# Reading a nanobody interface with a bacterial PIN domain protein

The starting design is a nanobody (VHH) that rests against a mostly helical face of its target, a bacterial PIN domain-containing protein. Every structure and binding effect described here is computed rather than measured.

Target sequence: MRVLIDTNVLISAALNADGVPYQAYVKAASYPNHGMICEQNVDEMKRIFNKKFPKRLAALDKFLSIALLTLELVPIPTDENVSESQIRDADDRSILRAAIAAKADVLLTGDKDFLESGLKNPMITTPAEFLNIE

Starting nanobody: EVQLVESGGGLVQPGGSLTLSCAASGSTIKNFPAAWYRQAPGKKRELVAGIPADGGTLYMDSVKGRFTISRDNAKNSVYLQMNSLRAEDTAVYYCAALKYNLKSVSDYKRYWGQGTLVTVSS

The two are predicted to dock like this:
Amino acid sequence: MRVLIDTNVLISAALNADGVPYQAYVKAASYPNHGMICEQNVDEMKRIFNKKFPKRLAALDKFLSIALLTLELVPIPTDENVSESQIRDADDRSILRAAIAAKADVLLTGDKDFLESGLKNPMITTPAEFLNIE
Amino acid sequence: EVQLVESGGGLVQPGGSLTLSCAASGSTIKNFPAAWYRQAPGKKRELVAGIPADGGTLYMDSVKGRFTISRDNAKNSVYLQMNSLRAEDTAVYYCAALKYNLKSVSDYKRYWGQGTLVTVSS
Repeated sequence: MRVLIDTNVLISAALNADGVPYQAYVKAASYPNHGMICEQNVDEMKRIFNKKFPKRLAALDKFLSIALLTLELVPIPTDENVSESQIRDADDRSILRAAIAAKADVLLTGDKDFLESGLKNPMITTPAEFLNIE
Repeated sequence: EVQLVESGGGLVQPGGSLTLSCAASGSTIKNFPAAWYRQAPGKKRELVAGIPADGGTLYMDSVKGRFTISRDNAKNSVYLQMNSLRAEDTAVYYCAALKYNLKSVSDYKRYWGQGTLVTVSS
């Protein structure tokens, strides 16, 4: 499956290699799955670590150097011609647009806006749900 | 601009060894995250070994203990030592290097080599 990984999952994975979000990230990055990340995810991670976890910036650098080797970096299209208007947060709309343009089968997220959206394509899953998919 | 050129591929018997080299030119790849990938016929390209910016290493499970990735910054090069080769290691091997800066994501760029064929056969 083609899996776009949302920022909240990547942050949790970067902070705790023993947690469920890290296991989901590894599964998404491993064959036969095809893991993807967009530039906005990387920018958001940087902002959050500088603000909330400045002592963990070395850990973020280590995580990103591996993640960017294992995940495909996908662009965010500038054209807003998709059904993203169902998502209230503008940042979330951009991630959904990228997921649709990259033909993601799964959007891996803990974000309630996505999980409660009713969207079926891409399929919206939590890390725990994704680990149970065959 | 960085150009990567792989070398050292060829035909080798099972149990044999090869050393793959990845020479960079145009600009230095000193301390860039770098990796070796491989693509067998009819399969997707997969990560074989990586050397992140902090000097750690990572390997796919099937090559752990048999393959070693290394870096020589003085020669602007990355290497893959392959020992105890098996038929399933037959693939085109690609070198990659990642230009990346925590200050600016827009400065992200991934460089690929042309690939070098490794054939493990009697």

Numbering runs sequentially along each chain and follows no antibody scheme. The nanobody's CDR1 and CDR2 loops cover target Ser65, Ile66 and Leu69, and its Asp54 forms a salt bridge with target Lys62. Framework Tyr37 hydrogen-bonds to the backbone of target Leu69, while framework Leu47 lies against target Thr70. CDR3 stretches from target Leu68 and Leu73 across to Asp43, Lys46 and Asp61. Each design is compared with the parent sequence, meaning the best one so far.

## 1. Leu98→Trp

Leu98 in CDR3 rests on target Leu68. What happens when tryptophan takes its place?

Prediction: The calculation favors this design, which becomes the parent sequence. Trp98 spans target Leu68 and Leu73 and hydrogen-bonds to the Leu68 backbone. Binder Arg110 loses its bond to that backbone, and binder Tyr108 leaves Leu73. Elsewhere, binder Pro52 gains contact with target Ser65, and binder Ser106 bonds to target Asp43. Broad coverage of the leucines and these added contacts may account for the gain.

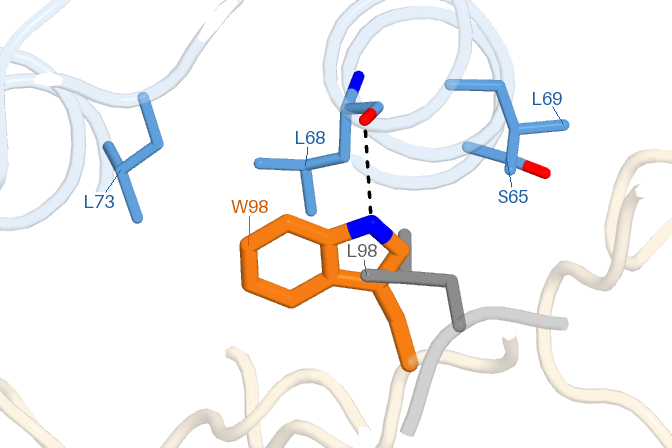
Leu98→Trp, with the old side chain in gray, the new one in orange, and target Ser65, Leu68, Leu69 and Leu73 in blue. Throughout, dashed lines are the polar contacts of just the one model drawn; the text follows the consensus of the predictions, so the two can differ.

## 2. Leu58→Phe

Leu58 in CDR2 only grazes target Ile66 and Thr70. How does an aromatic ring fare here?

Prediction: It is strongly disfavored by the calculation, and no reliable binding geometry emerges. The light contacts of the old leucine do not explain so large an effect.

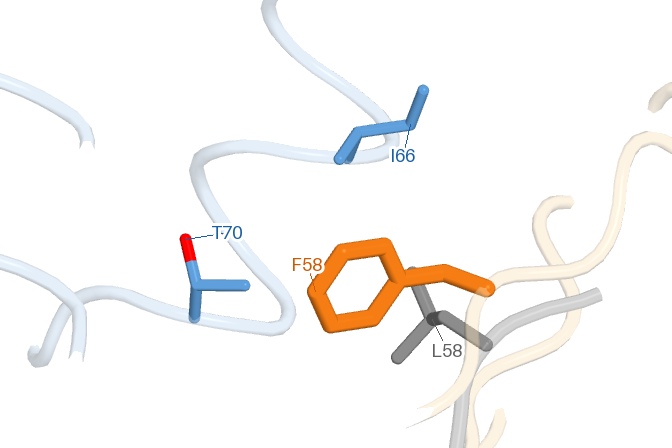
Leu58→Phe beside target Ile66 and Thr70.

## 3. Arg110→Tyr

Arg110 in CDR3 now makes only marginal contact with target Leu68. What does tyrosine do in its place?

Prediction: Predicted binding is greatly reduced, and the nanobody's placement is uncertain. With binder Trp98 already covering target Leu68 and Leu73, there may be little room for another ring in this parent sequence.

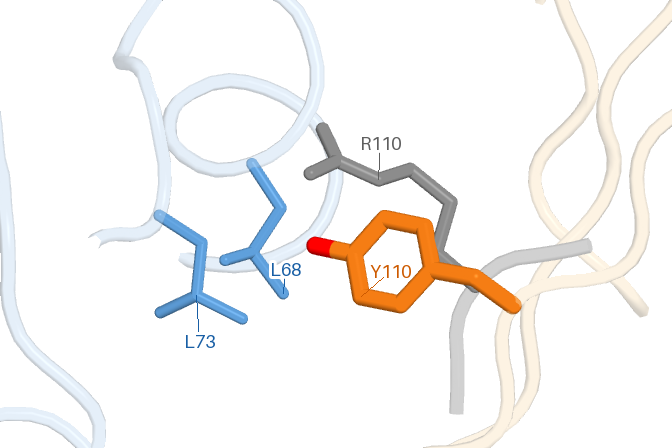
Arg110→Tyr with target Leu68 and Leu73.

## 4. Pro52→Asn/Leu58→Lys/Arg110→Ser

In CDR2, Pro52 sits against target Ser65 and Ile66, and Leu58 brushes Ile66 and Thr70. In CDR3, Arg110 skims target Leu68. What follows from these three polar replacements?

Prediction: The calculation strongly disfavors the set and yields no dependable complex. Asparagine and lysine may suit the nonpolar surface around target Ile66 poorly, but no single substitution can be blamed.

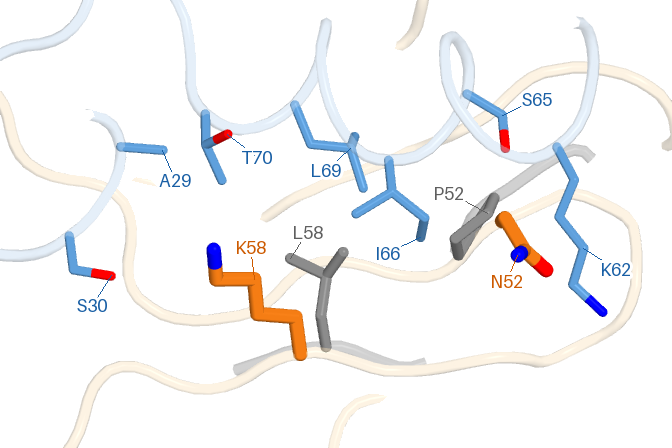
Pro52→Asn/Leu58→Lys near target Ser65, Ile66, Leu69 and Thr70.

## 5. Pro33→Thr/Ala34→Ile/Gly50→Tyr

Pro33 in CDR1 contacts target Ser65 and Leu69, while its neighbor Ala34 and CDR2's Gly50 scarcely reach Leu69. What is the effect of replacing all three?

Prediction: Modelled binding is sharply reduced, with no trustworthy pose. Added bulk could crowd target Leu69, or losing proline could reshape the loop.

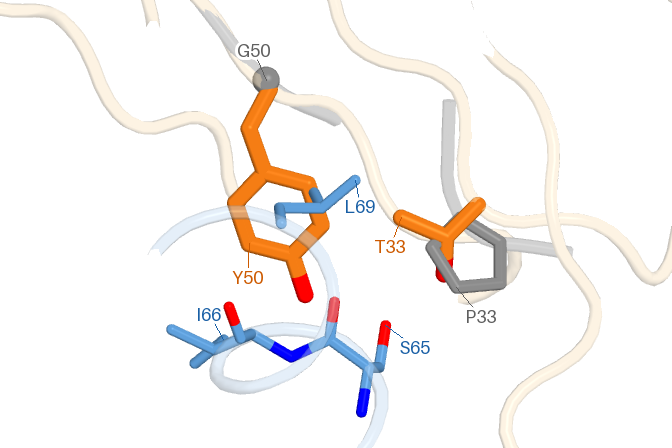
Pro33→Thr/Gly50→Tyr overlaid on the parent pose, with target Ser65, Ile66 and Leu69.

## 6. Leu102→Phe

Leu102 in CDR3 nestles against target Leu60 and Asp61, and its backbone hydrogen-bonds to target Asn50. How does a larger hydrophobic side chain compare?

Prediction: This design is heavily disfavored by the calculation. Phe102 contacts target Lys46, Leu60, Asp61 and Leu64, and its backbone bond switches to Lys46. The whole nanobody shifts, gaining contacts with target Tyr31, Leu64 and Leu69, while binder Pro33, Pro52 and Ala53 all lose their hold on target Ser65. The ring seems to fit only at the expense of CDR1 and CDR2.

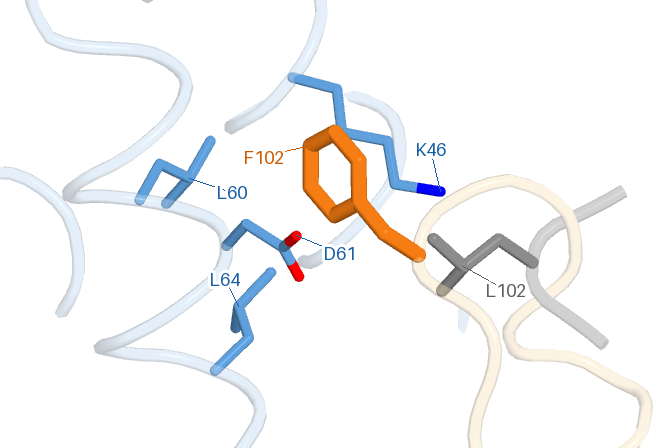
Leu102→Phe with target Lys46, Leu60, Asp61 and Leu64, the parent nanobody overlaid on the new pose.

## 7. Ser106→Arg

Ser106 in CDR3 hydrogen-bonds to target Asp43 through both backbone and side chain. What if arginine faces this acid instead?

Prediction: Expected binding is much reduced, and the complex is poorly defined. Opposite charges do not guarantee a fit, and serine's short hydroxyl side chain probably meets Asp43 in a way arginine cannot.

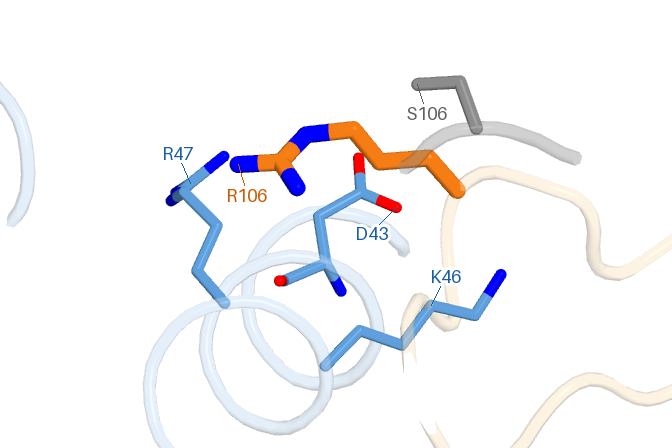
Ser106→Arg placed on the parent pose, with target Asp43, Lys46 and Arg47.

## 8. Leu102→Ile/Tyr108→Ile/Arg110→Tyr

Within CDR3, Leu102 engages target Asn50, Leu60 and Asp61, and Arg110 grazes Leu68. Binder Tyr108 lies on target Glu39 and Val42 and bonds to the Glu39 backbone. How do these substitutions fare together?

Prediction: The calculation strongly disfavors them and cannot place the nanobody reliably. Arg110→Tyr is already costly alone in this parent sequence, so the result says little about either isoleucine.

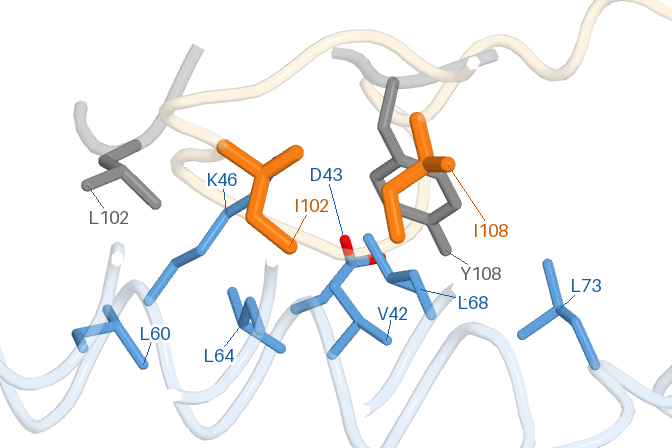
Leu102→Ile/Tyr108→Ile overlaid on the parent pose, near target Val42, Leu60, Leu64 and Leu68.

## 9. Pro52→Ala/Val105→Ile/Ser106→Gly

Pro52 in CDR2 contacts target Ser65 and Ile66. In CDR3, Val105 leans on target Asp43 and Arg47, and Ser106 bonds to Asp43. What do these modest changes in size do?

Prediction: Predicted binding is reduced. Ala52 and Gly106 make only faint contact, and Ile105 keeps target Asp43 but not Arg47. Binder Asn101 loses its backbone bond to target Lys46, although binder Tyr108 regains target Leu73. Lost hydrogen bonds and looser packing are plausible causes, but the substitutions cannot be separated.

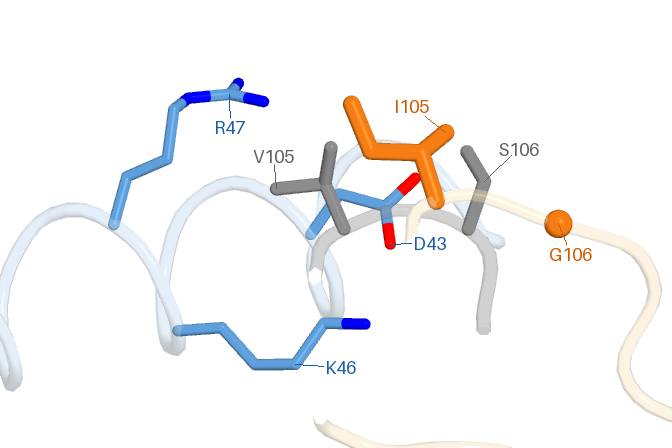
Val105→Ile/Ser106→Gly beside target Asp43, Lys46 and Arg47.

## 10. Arg110→Ser

Binder Arg110 has just a glancing contact with target Leu68. What happens when serine replaces it with no other change?

Prediction: The substitution is strongly disfavored by the calculation, leaving no credible pose. The contacts do not explain why, but this substitution alone could account for design 4.

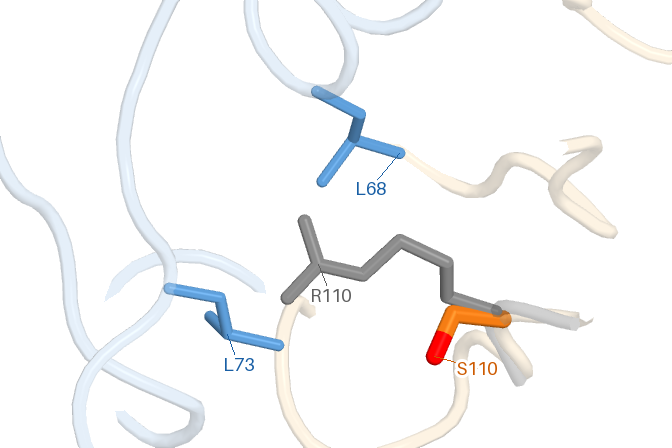
Arg110→Ser placed on the parent pose, with target Leu68 and Leu73.

## 11. Ala34→Tyr/Ile51→Leu/Trp98→Ser

Ala34 in CDR1 and Ile51 in CDR2 lie at the fringe of target Leu69. Binder Trp98 covers target Leu68 and Leu73 and bonds to the Leu68 backbone. How does this combination compare?

Prediction: Computed binding is greatly reduced, and the arrangement of the partners is unclear. Serine probably leaves the target leucines poorly covered, though the other substitutions may also contribute.

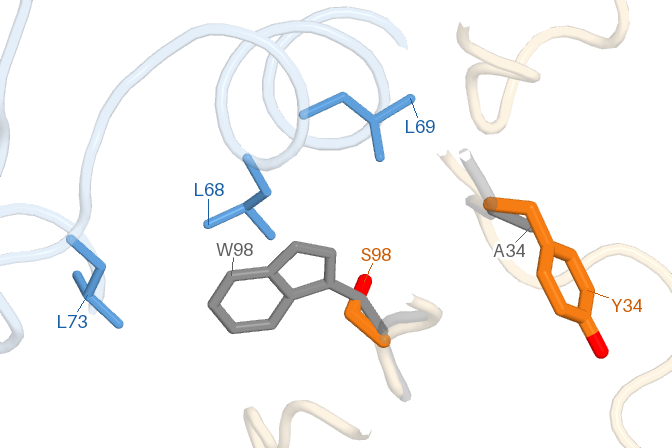
Ala34→Tyr/Trp98→Ser overlaid on the parent pose, with target Leu68, Leu69 and Leu73.

## 12. Asp107→Arg

Asp107 in CDR3 is just within reach of target Lys46. What does reversing its charge do?

Prediction: The calculation heavily disfavors the reversal and settles on no reliable complex. Repulsion between arginine and the target lysine is a reasonable guess.

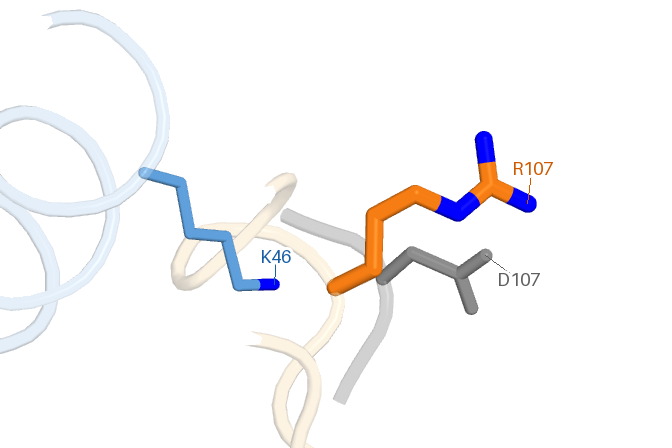
Asp107→Arg placed on the parent pose, beside target Lys46.

## 13. Tyr108→Ile

Binder Tyr108 contacts target Glu39 and Val42 and hydrogen-bonds to the Glu39 backbone. What does isoleucine do here on its own?

Prediction: Predicted binding is improved, and this design, carrying Trp98 and Ile108, becomes the parent sequence. Ile108 bridges target Val42 and Leu68, and binder Pro52 reaches target Leu69. Meanwhile, Trp98 loses its bond to the Leu68 backbone, and binder Asp107 approaches the like-charged target Glu39. A compact hydrophobic fit apparently outweighs these costs, a benefit not visible in design 8.

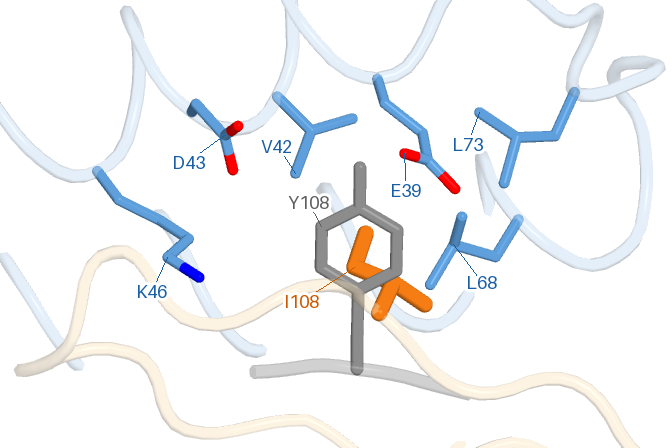
Tyr108→Ile among target Glu39, Val42, Leu68 and Leu73.

## 14. Pro33→Lys/Leu58→Tyr/Tyr100→Ser

Binder Pro33 rests on target Ser65 and Leu69, and binder Leu58 skims Ile66, Leu69 and Thr70. Tyr100 in CDR3 bonds to target Asp61 and contacts Leu68. What comes of one substitution in each loop?

Prediction: The design is strongly disfavored by the calculation, and its pose is uncertain. Serine probably cannot span the distance tyrosine does, and lysine may bring charge against target Leu69, but neither effect is isolated.

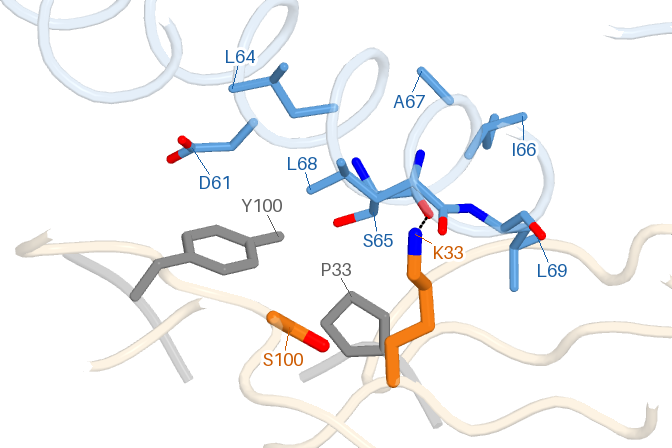
Pro33→Lys/Tyr100→Ser near target Asp61, Ser65, Leu68 and Leu69.

## 15. Gly50→Arg/Leu58→Met/Lys103→Asn

In CDR2, Gly50 lightly touches target Leu69, and Leu58 brushes Ile66, Leu69 and Thr70. Lys103 in CDR3 lies along target Leu57. How do the replacements fare?

Prediction: Modelled binding is much reduced, without a dependable structure. As in design 5, a large residue at binder position 50 may crowd target Leu69, although both designs carry other substitutions.

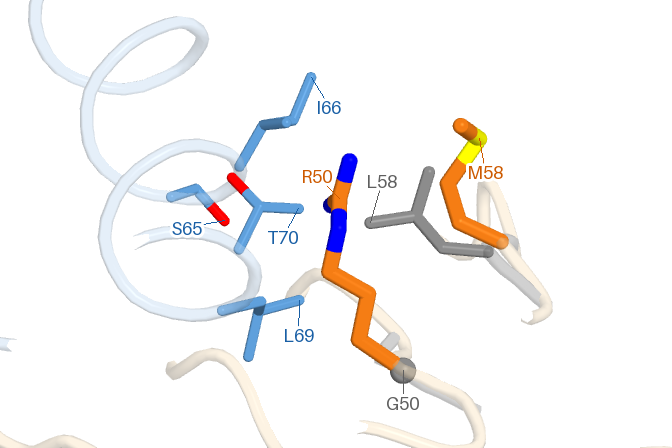
Gly50→Arg/Leu58→Met overlaid on the parent pose, with target Ser65, Ile66, Leu69 and Thr70.

## 16. Leu58→Phe/Trp98→Leu/Arg110→Tyr

Binder Leu58 grazes target Ile66, Leu69 and Thr70. In CDR3, Trp98 covers target Leu68 and Leu73, and Arg110 just reaches Leu73. What happens when position 98 returns to leucine while the other two become aromatic?

Prediction: The calculation favors this combination, and all three substitutions are kept. Phe58 settles on target Ile66 and Leu69, and Leu98 on Leu68 and Leu69. Tyr110 covers target Leu68 and Leu73 and bonds to the Leu68 backbone, much as Trp98 does in design 1. Target Leu69 gains binder Ala35 but loses Pro33 and Pro52, while target Ser65 trades a bond with binder Ala53 for one with Tyr100.

Phe58 and Tyr110 are each strongly disfavored alone in designs 2 and 3. The smaller Leu98 may make room for Tyr110 and let Phe58 settle, but Ile108 is also new since those designs, so the credit cannot be assigned.

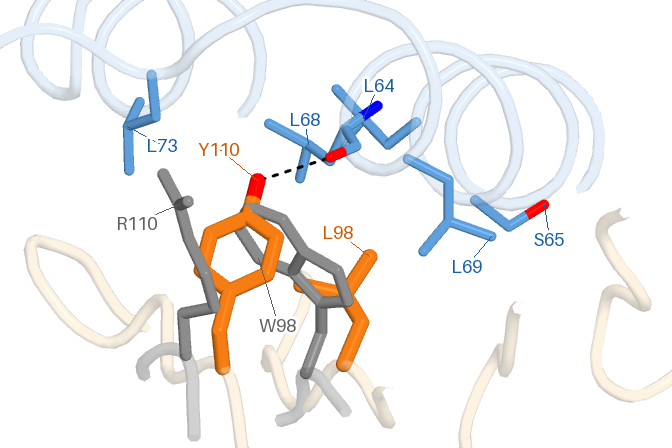
Trp98→Leu/Arg110→Tyr with target Leu64, Ser65, Leu68, Leu69 and Leu73.

## What this target wants from a binder

Design 16 is the best overall, with predicted binding greatly improved over the start. Its net substitutions are Leu58→Phe/Tyr108→Ile/Arg110→Tyr, and its interface is modelled with confidence.

Final nanobody: EVQLVESGGGLVQPGGSLTLSCAASGSTIKNFPAAWYRQAPGKKRELVAGIPADGGTFYMDSVKGRFTISRDNAKNSVYLQMNSLRAEDTAVYYCAALKYNLKSVSDIKYYWGQGTLVTVSS

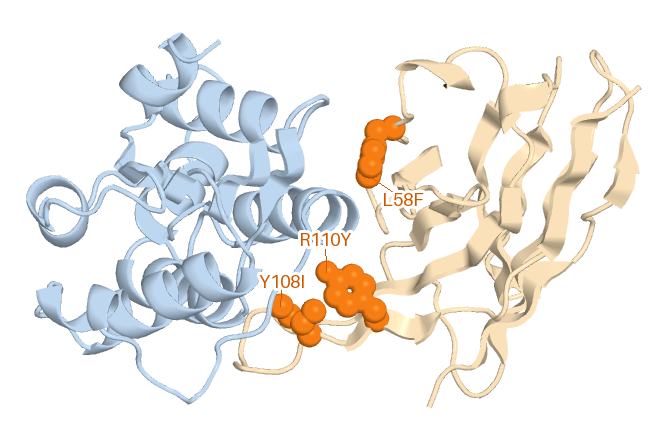
The final complex, with the target in pale blue, the nanobody in pale orange, and side chains that differ from the start as orange spheres.

The predictions favor well-fitted hydrophobic coverage of target Val42, Ile66, Leu68, Leu69 and Leu73, supplied by binder Phe58, Leu98, Ile108 and Tyr110. They favor one aromatic hydrogen-bond donor over target Leu68 and Leu73, from binder position 98 or 110, and a compact aliphatic side chain at 108. Binder Pro33 and Pro52 hold the same target helix near Ser65, and Tyr100 links target Asp61 to Leu68, though these three are varied only in combinations.

On the polar side, the favored designs keep a short hydrogen-bonding serine at binder position 106 for target Asp43, and an aspartate at 107, which ends in a salt bridge with target Lys46. Leucine at binder position 102 fits against target Leu57 and Leu60, while the CDR3 backbone bonds to target Glu39, Asp43, Lys46 and Asn50.

The predictions disfavor arginine at binder position 106 or 107, phenylalanine at 102 and possibly bulk at 50. With Trp98 and Tyr108 in place, they also disfavor Phe58, Tyr110 and Ser110, so the side chains around the target's leucine patch are best chosen as a set.